# Fitting a nanobody to an IDEAL domain protein

Burying a greasy side chain generally pays, while stripping water from a charged one comes at a cost. This site on an IDEAL domain-containing protein from Clostridium poses both problems at once, mixing aliphatic residues, tyrosines and glutamates across strands and helices.

The target: MKFMKKEKINKFRINLGAIGREEDKVYIDVEYSDRKDNKVKVGFSIGIYEYGIVSYVVGYEIDVNLDEDIEEVLFDEARRLHENGYFYSALELFYEELDYLETM

The starting nanobody: QVQLVETGGGLVQAGGSLRLSCATSGFRVSLNAVGWYRQAPGKERELVASIFLLDITDYADSVKGRFTISRDNAKNTISLEMNSLKPDDTAVYYCNIIQSFFEEPKNWGQGTQVTVSS

All structures and effects here come from a prediction model, and real binding may differ. Numbering is sequential along each chain, without an antibody scheme. Each round makes replacements in the template, the best binder so far.

## Round 1: p.Gln99Lys

Gln99 sits in the binder's CDR3, with unknown contacts because the starting design cannot be placed reliably. Applied to this binder, p.Gln99Lys is predicted to benefit binding, and it enters the template. Lys99 only grazes target Tyr56, which explains little, though a positive charge may suit this acidic target.

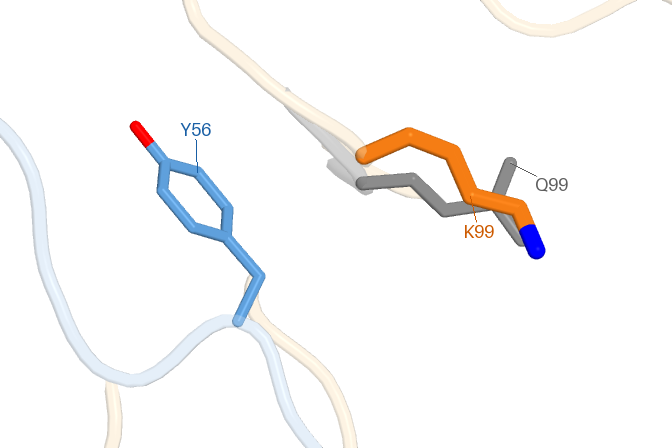
The p.Gln99Lys replacement near target Tyr56, with the old side chain gray, the new one orange and target residues blue. Only one of the repeated predictions is pictured each time, with dashes for its possible hydrogen bonds; the text follows the consensus of the predictions, so the two can differ.

## Round 2: p.Leu53Asp + p.Phe102Leu

In CDR2, Leu53 rests against the target's helical Ala90 and Leu93, while CDR3's Phe102 meets target Ile9 and Glu31. Were the binder to take on both replacements, the expected result would be weaker binding, so the template stands. The docking becomes uncertain. A carboxylate probably suits that greasy helix poorly, but the lost ring could also matter.

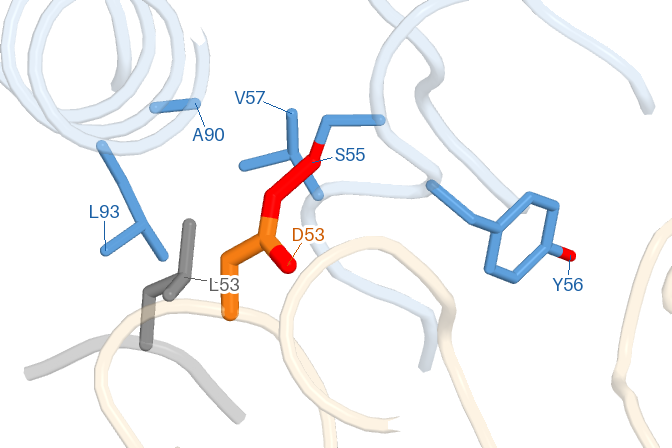
The p.Leu53Asp replacement beside target Val57, Ala90 and Leu93.

## Round 3: p.Glu104Gly

CDR3's Glu104 has no lasting contact with the target. The variant's predicted grip is looser than before, and it is dropped. No dependable binding position emerges, perhaps because glycine makes the loop too flexible here.

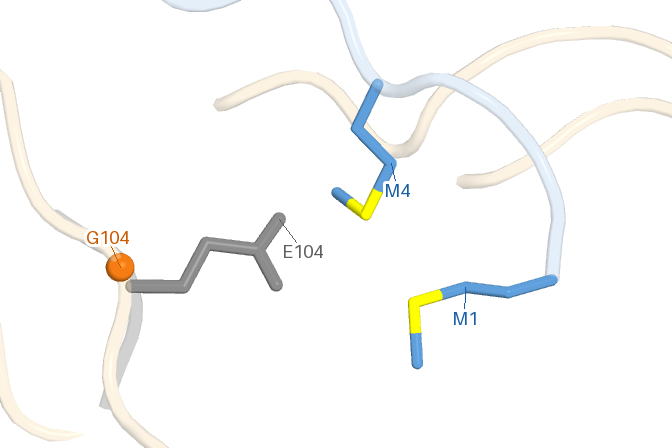
The p.Glu104Gly replacement with target Met1 and Met4.

## Round 4: p.Leu31Asn

CDR1's Leu31 lies against target Leu93 and Glu97. The replacement is predicted to help binding and joins the template. Asn31 hydrogen-bonds to target Glu97, and binder Ala33 gains contact with target Tyr56. The amide likely gives the carboxylate a partner that leucine cannot.

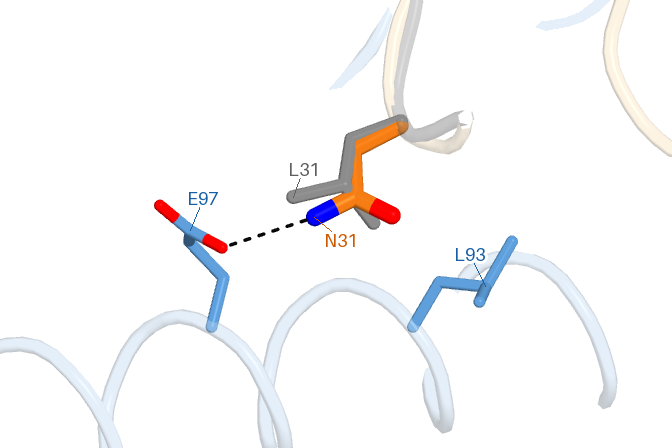
The p.Leu31Asn replacement beside target Leu93 and Glu97.

## Round 5: p.Leu54Tyr

CDR2's Leu54 leans on the target's helical Tyr86 and Ser89. With tyrosine here, the modelled result is weaker binding, so leucine stays. Tyr54 still meets target Tyr86 and hydrogen-bonds to target Ser89. Binder Asn31 gains target Leu93, but binder Phe101 loses target Tyr60, suggesting that the larger ring disturbs the fit elsewhere.

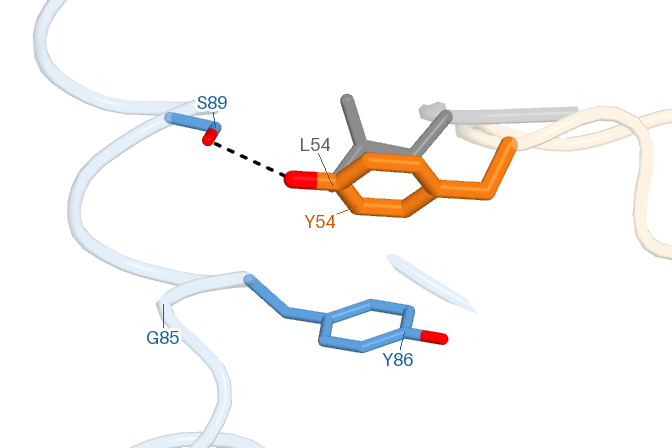
The p.Leu54Tyr replacement beside target Tyr86 and Ser89.

## Round 6: p.Ser100Gly + p.Phe101Leu

In CDR3, Ser100 brushes target Glu31 and Tyr56, while Phe101 covers target Lys41, Val42, Gly59 and Tyr60. This variant's predicted grip is far tighter, making it the new template.

Gly100 keeps the same faint contacts. Leu101 holds target Lys41 and Val42 but trades the others for target Glu31 and Tyr32, and binder Leu54 and Phe102 shed some contacts. Glycine may let the loop seat leucine against these strands, though neither replacement can be credited alone.

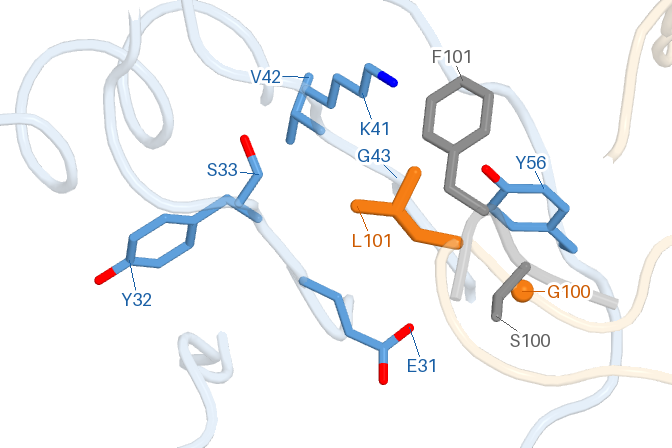
The p.Ser100Gly + p.Phe101Leu pair among target Glu31, Tyr32, Lys41, Val42 and Tyr56.

## Round 7: p.Leu53Ile + p.Ile56Asp

In CDR2, Leu53 touches target Ala90 and Leu93, and Ile56 touches target Val58 and Tyr86. Together the replacements are predicted to improve binding, and both carry forward.

Each keeps the old contacts, with Ile53 also reaching target Val57 and Asp56 hydrogen-bonding to target Tyr86. Binder Arg28, Asn31 and Leu54 settle against target Tyr100, Glu97 and Ser89, respectively. Snugger packing, the new polar link or both could be responsible.

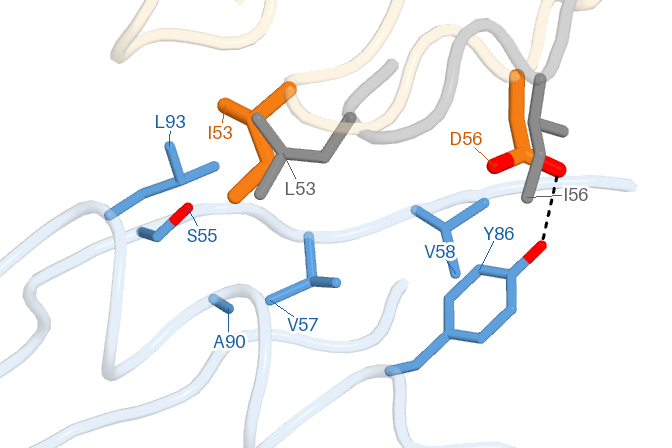
The p.Leu53Ile + p.Ile56Asp pair near target Val57, Val58, Tyr86, Ala90 and Leu93.

## Round 8: p.Phe52Ser + p.Asp56Glu + p.Phe102Tyr

CDR2's Phe52 spans the target strand from Tyr56 to Gly59. Binder Asp56 meets target Val58 and Tyr86, and binder Phe102 now meets target Glu31 and Tyr32. Were the binder to adopt this trio, the predicted result would be much weaker binding, so it is discarded.

The binder shifts position. Ser52 and Tyr102 form hydrogen bonds to target Val57 and Glu31, but Glu56 loses target Tyr86 and binder Asn31 loses its bond to target Glu97. The new bonds apparently cannot repay these losses and the missing ring at 52.

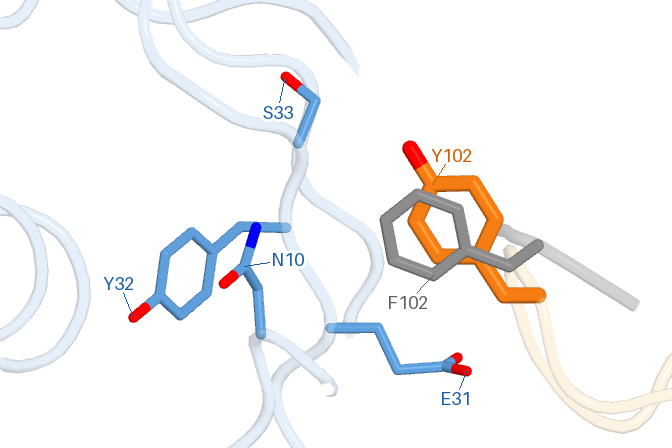
The p.Phe102Tyr replacement near target Glu31 and Tyr32.

## Round 9: p.Leu101Ala + p.Phe102Asn

Binder Leu101 nestles against target Glu31, Tyr32, Lys41 and Val42, its backbone hydrogen-bonded to that glutamate. Binder Phe102 shares target Glu31 and Tyr32. The variant's computed grip is far looser, and the template is unchanged. The model cannot place it with confidence, plausibly because CDR3 gives up so much hydrophobic surface.

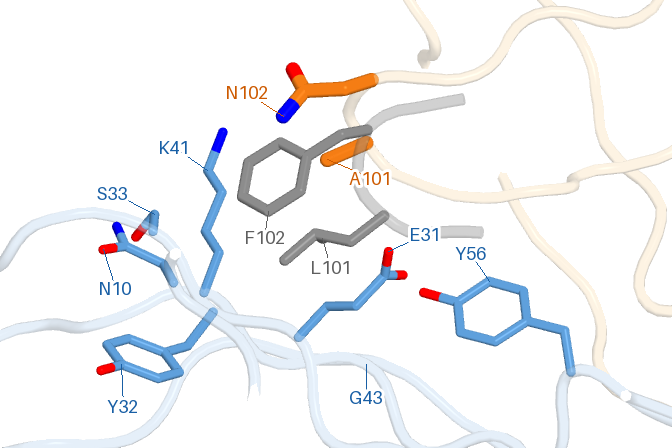
The p.Leu101Ala + p.Phe102Asn variant laid onto the template's pose, near target Glu31, Tyr32 and Lys41.

## Round 10: p.Asn31Glu + p.Asp58Tyr + p.Leu101Tyr

Binder Asn31 bonds to target Glu97, CDR2's Asp58 touches target Tyr60, and binder Leu101 sits by target Glu31 and Tyr32. This combination is predicted to be very detrimental to binding and is set aside.

Binder Glu31 brings a like charge up to target Glu97. Tyr58 keeps target Tyr60, while Tyr101 swings toward target Gly59 and Tyr60, much like the earlier phenylalanine. Repulsion and a displaced CDR3 are both plausible causes.

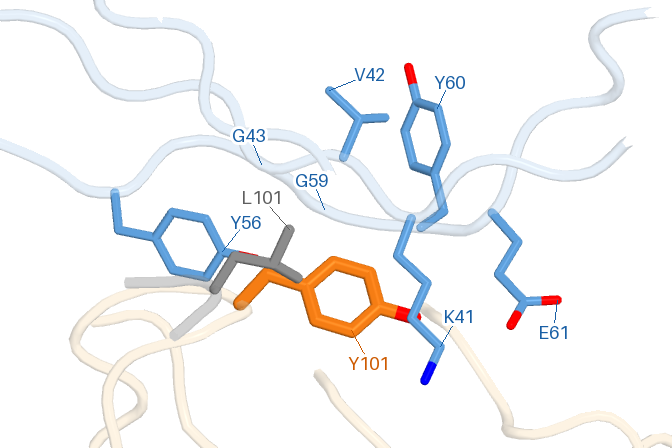
The p.Leu101Tyr replacement near target Lys41, Val42, Gly59 and Tyr60.

## Round 11: p.Phe52Ile + p.Lys99Tyr + p.Phe102Glu

Binder Phe52 covers target Tyr56 through Gly59, binder Lys99 skims target Tyr56, and binder Phe102 adjoins target Glu31 and Tyr32. The expected result is a steep loss of binding, so none is kept. With the placement unreliable, causes are speculative: both phenylalanines go, a positive charge disappears, and an acid may end up facing target Glu31.

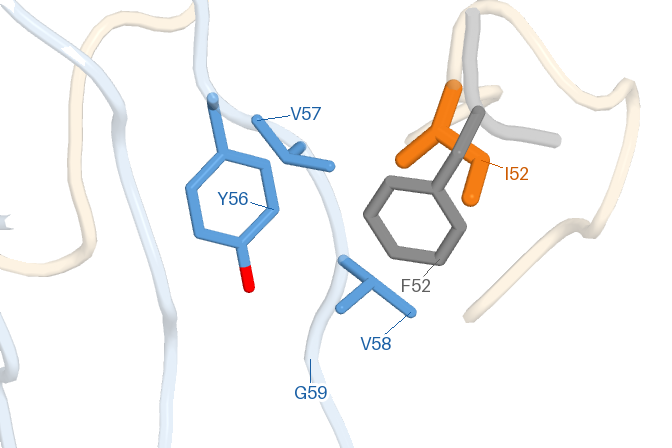
The p.Phe52Ile replacement by the target strand from Tyr56 to Gly59.

## Round 12: p.Phe52Thr + p.Gly100Val + p.Leu101Tyr

Binder Phe52 lies along the same strand, Gly100 grazes target Glu31 and Tyr56, and Leu101 reaches target Glu31, Tyr32, Lys41 and Val42. The variant's modelled grip is much looser, and the template holds. Again there is no trustworthy docking. Threonine may cover too little, while valine and tyrosine may crowd CDR3.

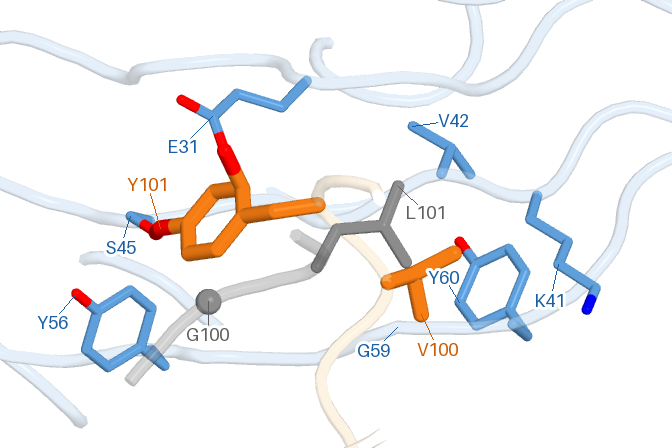
The p.Gly100Val + p.Leu101Tyr replacements near target Glu31, Lys41, Val42 and Tyr56.

## Round 13: p.Lys106Glu

CDR3's Lys106 makes no persistent target contact. Reversing its charge is predicted to be roughly neutral for binding, and the template keeps lysine. Glu106 also stays clear of the target, which probably explains the indifference.

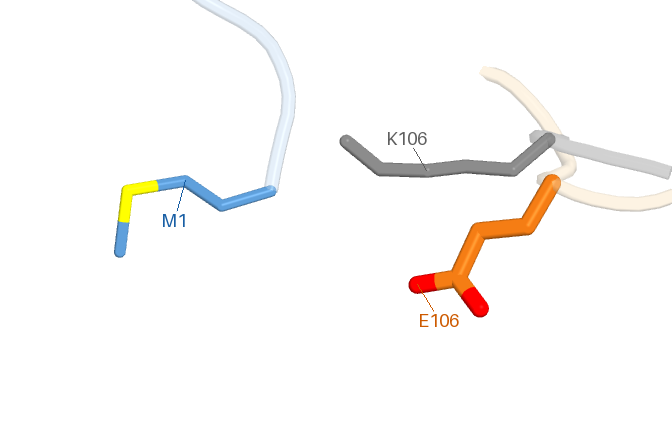
The p.Lys106Glu replacement with target Met1.

## Round 14: p.Phe52Val + p.Phe102Lys

These binder rings contact target Tyr56 through Gly59, and target Glu31 and Tyr32, respectively. Were both replaced, the predicted result would be far weaker binding, so both remain.

Val52 reaches only target Tyr56 and Val57. Lys102 moves to target Ile9 without pairing with target Glu31, and binder Asn31 loses its bond to target Glu97. Reduced coverage of the strands seems to unsettle the wider interface.

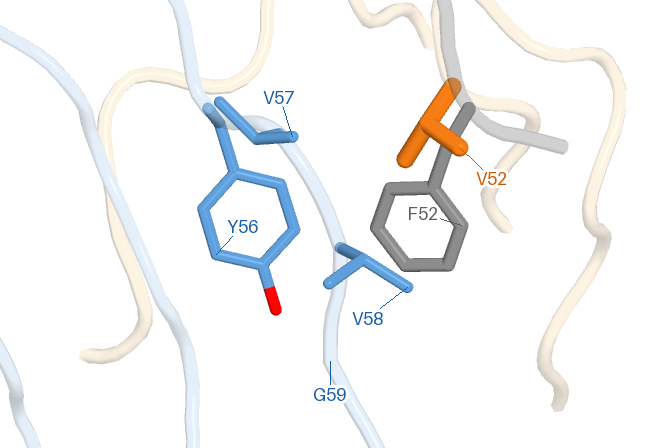
The p.Phe52Val replacement along target Tyr56 to Gly59.

## Round 15: p.Phe52Tyr

Here only binder Phe52 changes, where it stretches across target Tyr56 to Gly59. The variant's predicted grip is looser, so phenylalanine stays. Tyr52 retains those contacts and hydrogen-bonds to the backbone of target Gly59, yet binder Phe102 loses target Glu31. Accommodating even a hydroxyl may nudge the binder out of its best fit.

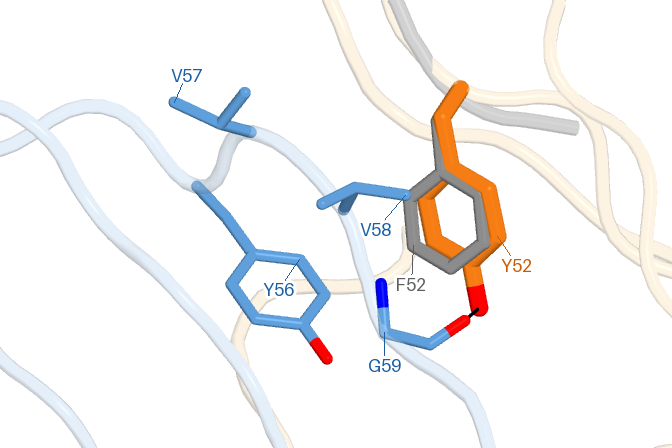
The p.Phe52Tyr replacement against target Tyr56 to Gly59.

## Round 16: p.Asp58Asn + p.Gly100Ser

Binder Asp58 rests on target Tyr60, and binder Gly100 lightly contacts target Glu31 and Tyr56. The pair is predicted to harm binding greatly and is not adopted.

Both new residues keep those contacts, but binder Leu101 slides toward target Tyr56 and Gly59, losing target Glu31 and the backbone bond to it. Serine may reshape the loop, though a contribution from Asn58 cannot be excluded.

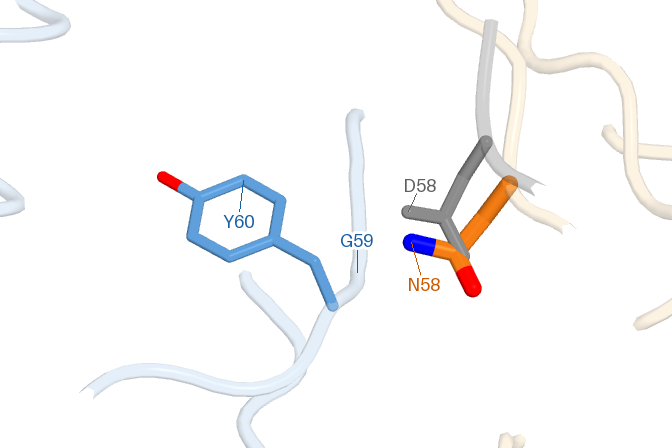
The p.Asp58Asn replacement near target Gly59 and Tyr60.

## Round 17: p.Gly100Pro

Binder Gly100, only just in reach of target Glu31 and Tyr56, now changes alone. The computed result is a large loss of binding, so glycine remains. Pro100 presses against target Tyr56, and the framework's Asp61 no longer sits near the like-charged target Glu61. Both sound helpful, so the cost probably lies in a backbone shape or tight space that suits glycine.

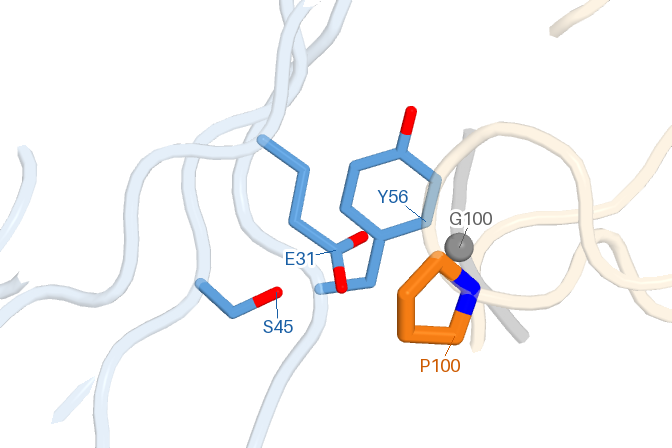
The p.Gly100Pro replacement near target Glu31 and Tyr56.

## Round 18: p.Asp55Gly + p.Glu104Pro + p.Lys106Glu

CDR2's Asp55 and CDR3's Glu104 and Lys106 all lack stable target contacts. The variant's predicted grip is tighter than before, and it becomes the template.

The new residues also stay off the target, so contacts do not explain the gain. Since p.Lys106Glu alone looks neutral, the other replacements are likelier contributors. Gly55 might ease a turn, and Pro104 might stiffen CDR3 where glycine could have loosened it.

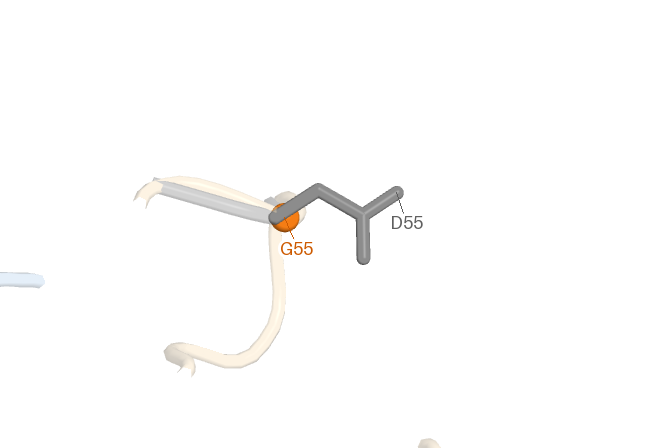
The p.Asp55Gly replacement, with no target residue close enough to draw.

## The resulting binder

The round 18 design is the best overall, with a confidently modelled interface and far stronger predicted binding than the start.

Its sequence: QVQLVETGGGLVQAGGSLRLSCATSGFRVSNNAVGWYRQAPGKERELVASIFILGDTDYADSVKGRFTISRDNAKNTISLEMNSLKPDDTAVYYCNIIKGLFEPPENWGQGTQVTVSS

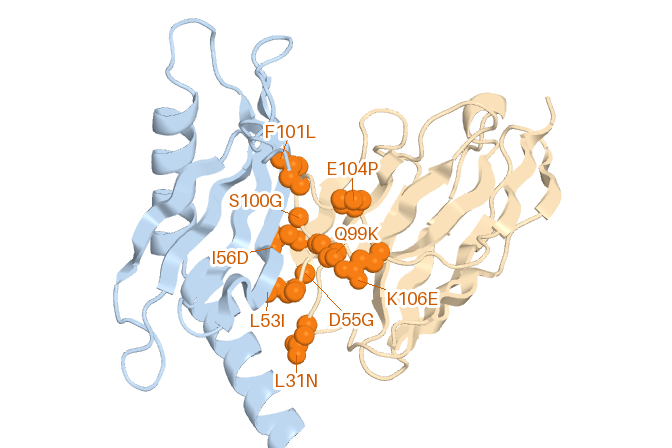
The final complex, with the target pale blue, the binder pale orange and side chains that differ from the start as orange spheres.

## What this target wants

The predictions favor a hydrophobic CDR2, with Phe52 across the target's Tyr56 to Gly59 strand and aliphatic Ile53 and Leu54 against its helix. Binder Asp56 adds a hydrogen bond to target Tyr86. Target Glu97 appears to suit a donor or a positive charge, supplied by binder Asn31 and a salt bridge from binder Arg28.

In CDR3, they favor Lys99, then glycine at 100, with Leu101 and aromatic Phe102 against target Glu31 and Tyr32. Several of these preferences rest on combined replacements.

The modelled results argue against tyrosine at binder positions 52 or 54, proline at 100 and glycine at 104. Less directly, they discourage shrinking 52, 101 or 102, adding any side chain at 100, or placing acids at 31 or 53. An extra hydrogen bond appears to help only when the surrounding fit survives.